# Mutating a minibinder against a YdhG-like protein

The target is a YdhG-like domain-containing protein from Actinomycetes.

Target sequence: MTAAAKPATIDEYIARLDEPAAARMRELRAVARETVPEADEAMKWGAPAFVHPRGTILFVCSAHRRHANVTFTPSTREAFAEELAAFETGKGSVKLPYVAPVPVPLLRRMITHRLREFEDEGVNWM

Starting binder: QMSELERIAREYARKVRDFMSDFLRDQKEDGVLDDEIVEEMAEDMAEEMRKRNPNEEAYRLAKRFVLEYIREFLASI

This is the structural model for those sequences.
Amino acid sequence: MTAAAKPATIDEYIARLDEPAAARMRELRAVARETVPEADEAMKWGAPAFVHPRGTILFVCSAHRRHANVTFTPSTREAFAEELAAFETGKGSVKLPYVAPVPVPLLRRMITHRLREFEDEGVNWM
Amino acid sequence: QMSELERIAREYARKVRDFMSDFLRDQKEDGVLDDEIVEEMAEDMAEEMRKRNPNEEAYRLAKRFVLEYIREFLASI
């Protein structure tokens, strides 16, 4: 049962986490559910993902030892470059250290931007 | 053209590798990655390529090169 060794749902993924990672992932999931209630929940690339009903991955959240990542399209991440100046970022990712609060208003705007770029302009990954 | 589509697919795959590098490094450090996950990533990115260039050749080439470049990156770290 090699497939059973990997979590198949976000619930299973979170259940395997220690605190504070589990609480952080529940918080990020809540922000996603509030901001894009129409998104389907899935596991993608070994991490929780929020998927548009048309099948595109909107963004991915992952838990690590000292931080969570939220991974967006490069276009969404770049659109918020100035507001993200105080954060550690990759080309599409933002690190959210567990010792600091989630920047919920900023995260809502990033998620909304990702949704709009896909629905209004057809922007996909890469 | 086969060679032109191949060039486009390779360029796309390099961009995917570079974009995914932080994610891949984090997942490898946590021991989460395996061949199934890497294949899934390649399939998802190949599907994104097909949305822009809708043909099976684009999908096949993108998947092949994304796998090649991600595996090469993972071996290098």

All structures and binding changes here are computed from predicted interfaces, not measured.

## Step 1: F19D/Q27V

Q: Binder Phe19 lies against target Pro74, Lys91, Gly92, Trp125 and Met126, while binder Gln27 hydrogen-bonds to target Trp45's backbone. Is F19D/Q27V a weaker or stronger partner?

A: Weaker, the prediction says. Asp19 keeps only target Pro74 and Met126, and Val27 has no stable contact. Losing either the ring or the hydrogen bond could be responsible. The starting design remains the running best.

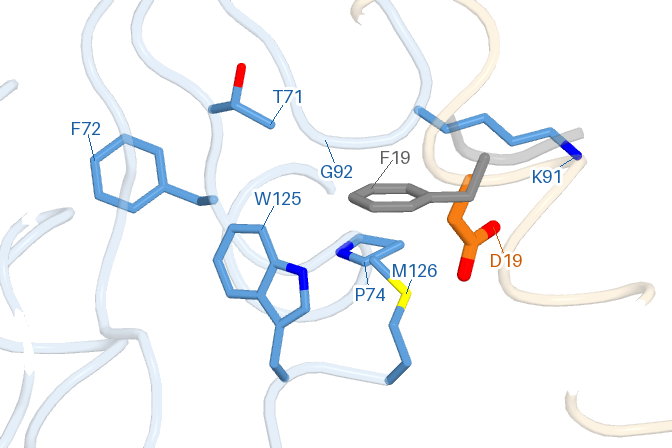
F19D, with the old side chain gray, the new one orange, and target residues including Pro74, Trp125 and Met126 blue. The close-ups each come from a single predicted structure, whose polar contacts are dashed; some don't hold up in repeat predictions, and the text doesn't count them.

## Step 2: D22E/D44A

Q: Binder Asp22 grazes target Gly90, Lys91 and Ser93, and binder Asp44 hydrogen-bonds to target Trp45. Can I order D22E/D44A without losing binding?

A: Yes, predicted binding holds steady, though the pair is not kept. Glu22 bonds to target Ser93 and Gly90's backbone, perhaps offsetting the bond Ala44 cannot make.

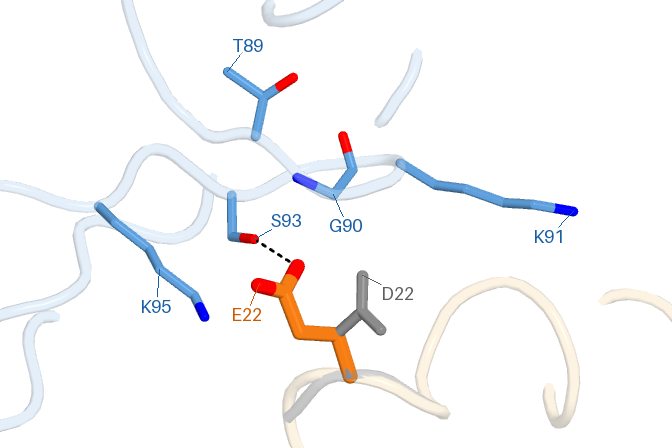
D22E near target Gly90, Lys91 and Ser93.

## Step 3: M41F/E48D

Q: Binder Met41 rests on target Trp45. Binder Glu48 touches target Asn124 and Trp125, bonding to the latter's backbone. Does M41F/E48D compromise binding?

A: No, it strengthens predicted binding and becomes the running best. Phe41 stays against target Trp45, and the shorter Asp48 adds a hydrogen bond to target Met126's backbone. Aromatic packing, the added bond or both may help.

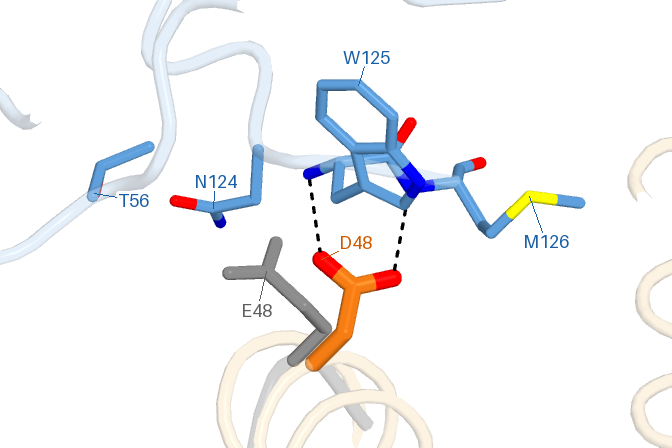
E48D beside target Asn124, Trp125 and Met126.

## Step 4: F19H/D22S

Q: Binder Phe19 now meets target Thr73, Pro74, Lys91, Gly92 and Met126, while binder Asp22 skims target Gly90 and Lys91. I only have budget for improvements. Does F19H/D22S qualify?

A: It qualifies; modelled binding rises, making this the running best. His19 hydrogen-bonds to target Phe72's backbone and touches Pro74, Trp125 and Met126. Ser22 bonds to target Asn69 and Ser93, and binder Asp26 gains target His67 and Lys95. This wider polar network plausibly explains the gain.

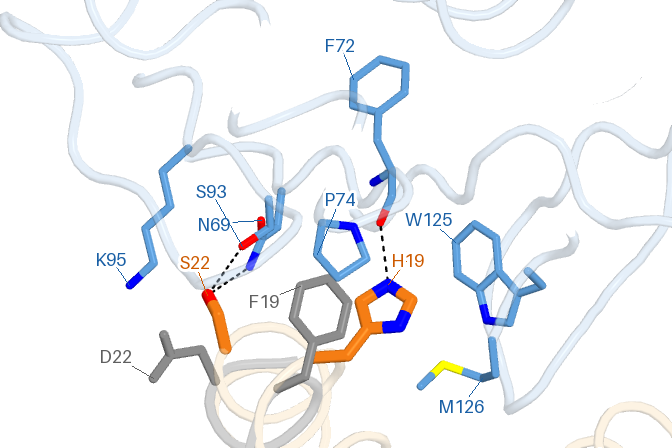
F19H/D22S among target Asn69, Phe72, Pro74 and Ser93.

## Step 5: D26S/E40L

Q: Binder Asp26 touches target His64, hydrogen-bonds to His67 and Asn69, and forms a salt bridge with Lys95. Binder Glu40 leans on target Trp45. Is D26S/E40L weaker or stronger?

A: Far weaker, as modelled. Ser26 retains only target His64, and Leu40 has no lasting contact. Short, uncharged serine probably cannot sustain the polar network, though both mutations may contribute.

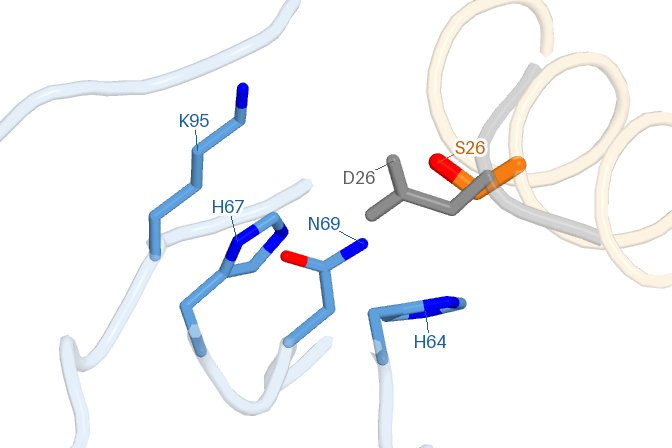
D26S facing target His64, His67, Asn69 and Lys95.

## Step 6: E40L/R52Y

Q: Binder Glu40 touches target Trp45, and binder Arg52 bonds to target Met126's backbone. Can I safely order E40L/R52Y?

A: Yes, binding is expected to hold, leaving the running best unchanged. Leu40 only brushes target Trp45, while Tyr52 keeps the backbone bond and adds a bond to target Asn124. Unless tyrosine masks a loss, this points to D26S as step 5's main problem.

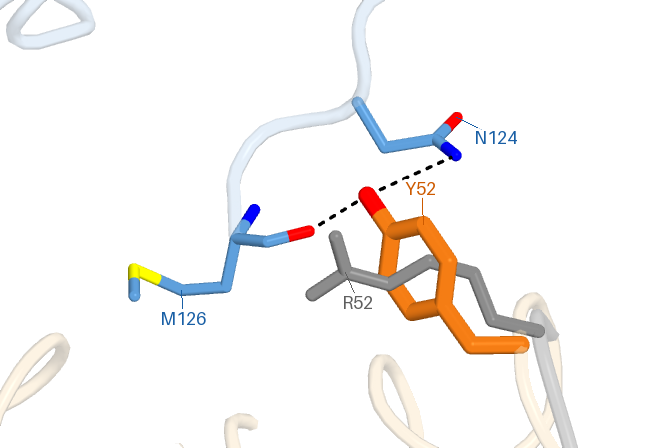
R52Y beside target Asn124 and Met126.

## Step 7: V16F/D34E

Q: Binder Val16 contacts target Met126, and Asp34, in a binder loop, forms a salt bridge with target Lys6. Does V16F/D34E compromise binding?

A: Yes, predicted binding falls sharply. Phe16 reaches target Trp125 and Met126, but binder His19 loses that methionine and Glu34 loses the salt bridge. Crowding by the ring or a misplaced charge could explain it.

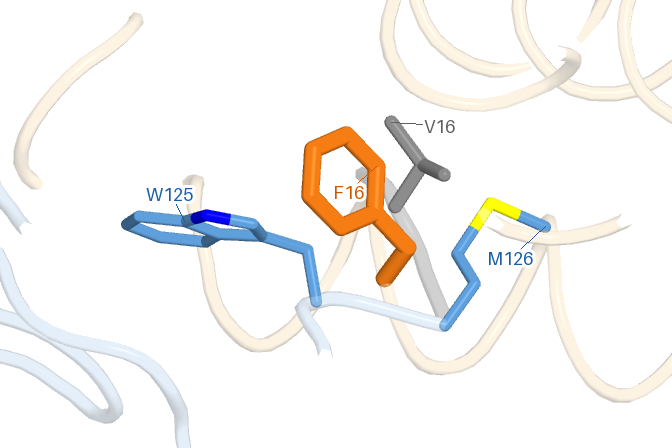
V16F near target Trp125 and Met126.

## Step 8: A9V/H19F

Q: Binder Ala9 has no stable target contact. Binder His19 bonds to target Phe72's backbone and touches Pro74, Trp125 and Met126. Does A9V/H19F qualify as an improvement?

A: It doesn't; computed binding drops steeply. Phe19 still meets target Pro74 and Met126 but cannot make the hydrogen bond. That suggests histidine's polarity matters, although Val9, still off the interface, could disturb the binder itself.

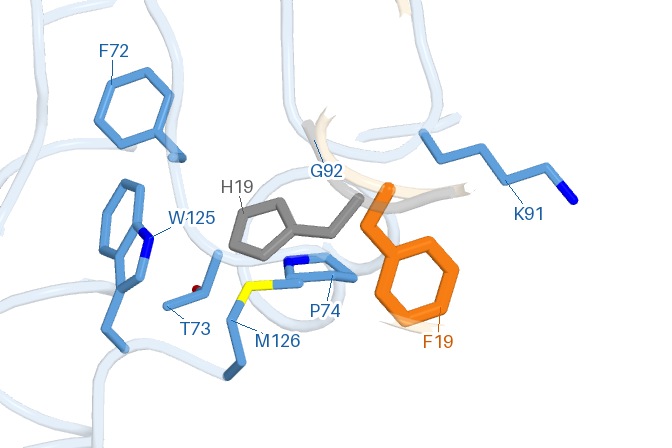
H19F near target Phe72, Pro74 and Met126.

## Step 9: D18Y/D44H

Q: Binder Asp18 grazes target Lys91, and binder Asp44 touches and hydrogen-bonds to target Trp45. Is D18Y/D44H a weaker or stronger partner?

A: Much weaker, by prediction. Tyr18 settles against target Lys91, and His44 trades its bond to target Trp45 for one to Ile57's backbone. Binder His19 loses its bond to target Phe72, so the larger residues may shift the binder unfavorably.

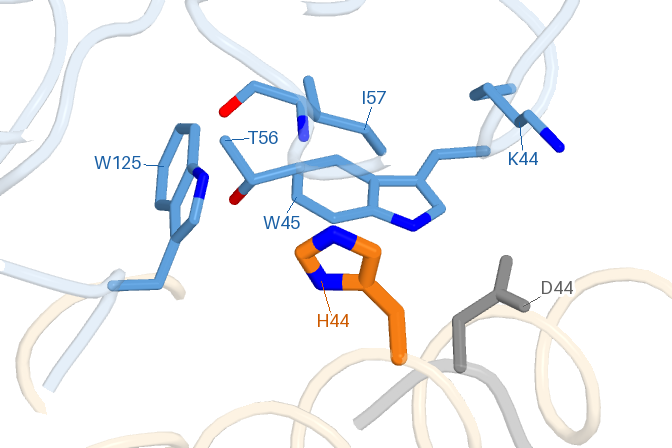
D44H among target Trp45, Ile57 and Trp125.

## Step 10: F23M/D26E

Q: Binder Phe23 nestles against target Trp45, Ala47, Val60 and Ser62. Binder Asp26 engages target His64, His67, Asn69 and Lys95. Can I order F23M/D26E without worry?

A: No, binding is predicted to drop. Glu26 preserves aspartate's partners, but Met23 keeps only target Trp45, making the lost ring the likelier cause.

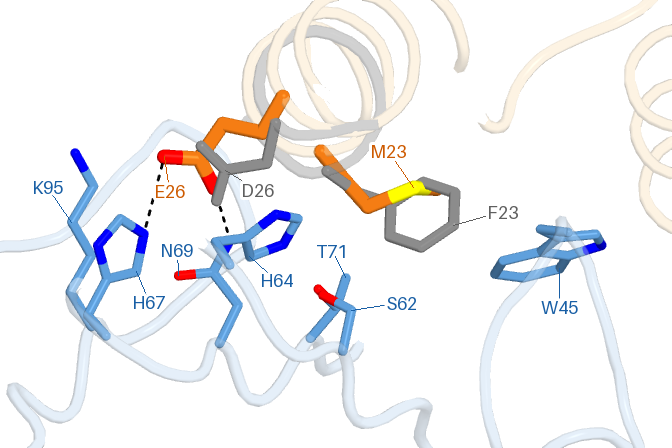
F23M/D26E with target Trp45, Ser62, His67 and Lys95.

## Step 11: S22D/D48L

Q: Binder Ser22 hydrogen-bonds to target Asn69 and Ser93, and binder Asp48 to target Met126's backbone. Does S22D/D48L compromise binding?

A: No, modelled binding is intact, but the running best stands. Asp22 bonds to target Ser93 and Gly90's backbone, while Leu48 lies against target Trp125 and Met126. These contacts seem to balance those lost.

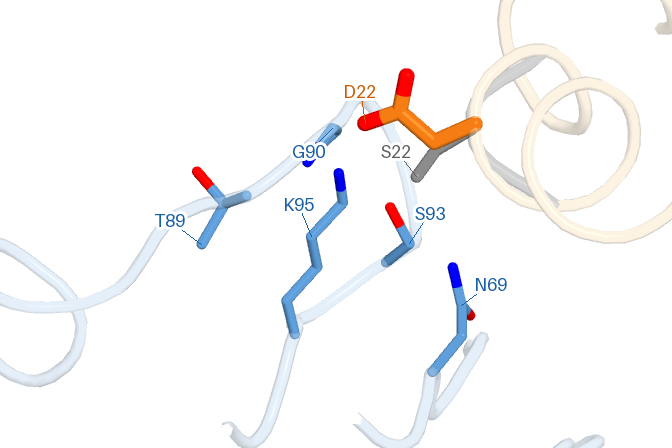
S22D near target Asn69, Gly90 and Ser93.

## Step 12: F23L/E40I

Q: Binder Phe23 and Glu40 both touch target Trp45, the ring also reaching target Ala47, Val60 and Ser62. Does F23L/E40I merit a budget reserved for improvements?

A: It doesn't; predicted binding is far lower. Both replacements make only glancing contact. Leucine is hydrophobic but probably lacks the broad, flat shape this patch suits; Ile40 may add to the loss.

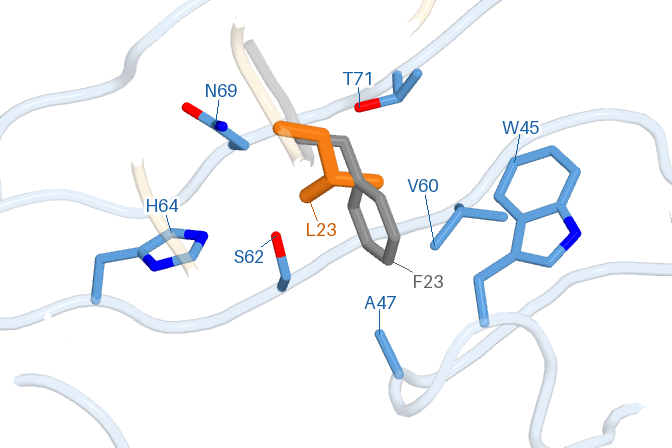
F23L facing target Trp45, Ala47, Val60 and Ser62.

## Step 13: D26N/E40F

Q: Binder Asp26 meets target His64, His67, Asn69 and Lys95, and binder Glu40 meets target Trp45. Is D26N/E40F weaker or stronger?

A: Weaker, as computed. Asn26 keeps only target His64, and Phe40 hardly reaches target Trp45. Asparagine is about aspartate's size, so the missing charge is a likely factor.

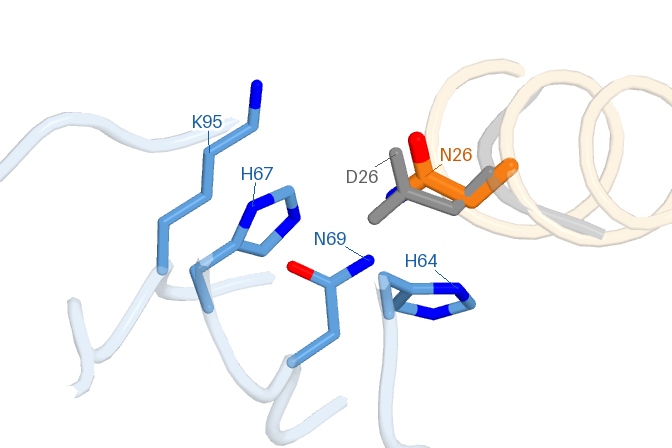
D26N beside target His64, His67, Asn69 and Lys95.

## Step 14: K15L/E40G

Q: Binder Lys15 brushes target Met126, and binder Glu40 rests on target Trp45. Can I order K15L/E40G without losing binding?

A: No, a drop is expected. Leu15 remains peripheral, Gly40 loses contact, and binder His19 no longer bonds to target Phe72. Flexible glycine may loosen the binder's second helix.

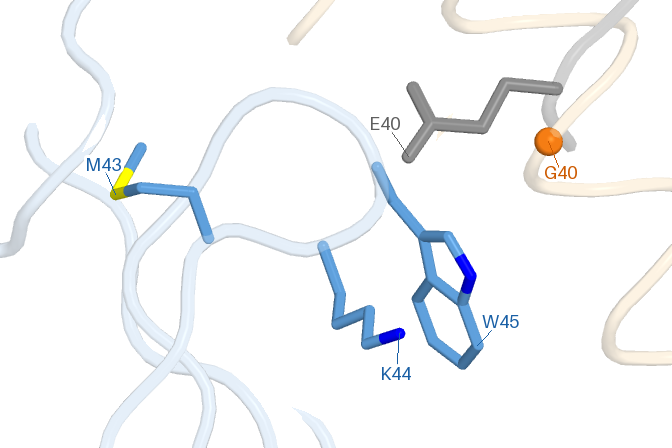
E40G near target Met43, Lys44 and Trp45.

## Step 15: M20F/R52K

Q: Binder Met20 touches target Trp45, Thr71 and Trp125, and binder Arg52 bonds to target Met126's backbone. Does M20F/R52K compromise binding?

A: No, predicted binding is about level, probably because both replacements keep the same partners. Binder Ser22 loses its hydrogen bonds, suggesting they are dispensable here. The pair is not carried forward.

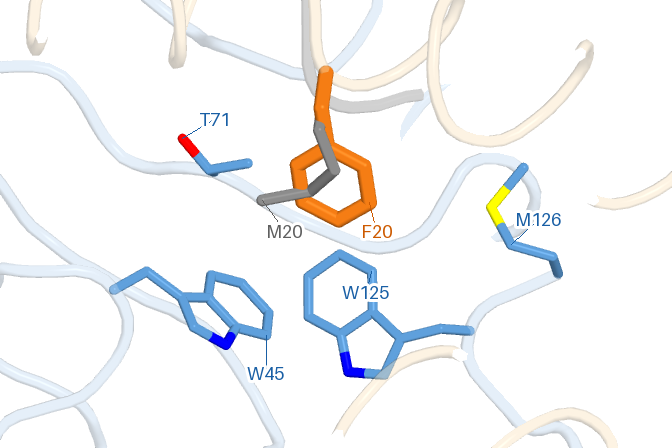
M20F among target Trp45, Thr71 and Trp125.

## Step 16: F23H/K51L

Q: Binder Phe23 covers target Trp45, Ala47, Val60 and Ser62, while binder Lys51 skims target Gly55. If I pay only for gains, does F23H/K51L qualify?

A: It doesn't; computed binding falls heavily. His23 bonds to target Trp45's backbone but gives up the packing, and Leu51 merely grazes target Asn124. A polar ring seems ill suited to Phe23's largely nonpolar patch.

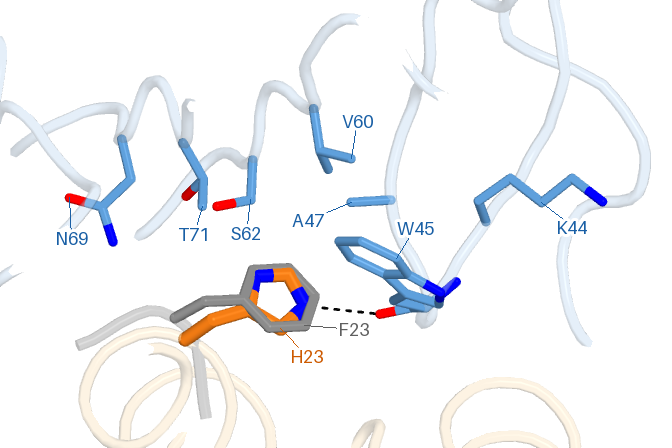
F23H facing target Trp45, Ala47, Val60 and Ser62.

## What this target wants

The overall best is F19H/D22S/M41F/E48D, from steps 3 and 4, predicted to bind far better than the start.

Final sequence: QMSELERIAREYARKVRDHMSSFLRDQKEDGVLDDEIVEEFAEDMAEDMRKRNPNEEAYRLAKRFVLEYIREFLASI

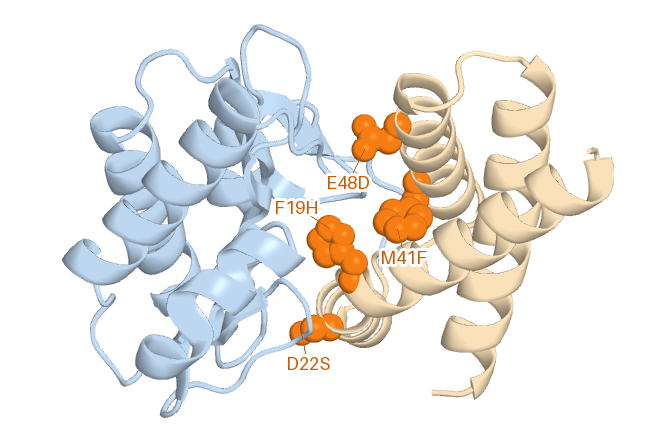
The final complex, with the target pale blue, the binder pale orange and the F19H/D22S/M41F/E48D side chains as orange spheres.

Because mutations come in pairs, single-position preferences are inferences. On the binder's first helix, the predictions favor histidine at 19 to pack and bond to target Phe72, phenylalanine at 23 for the patch around target Trp45 and Val60, and an acid at 26 for target His67, Asn69 and Lys95.

On the second helix, they favor Phe41 against target Trp45 together with Asp48 near target Met126. Binder positions 20, 22, 48 and 52 appear tolerant when contact is preserved or replaced.

The predictions disfavor removing the phenyl ring at binder position 23 or the charge at 26, and caution against glycine at 40 or extra bulk in the 16/34 and 18/44 pairs, where new contacts come at the expense of existing ones.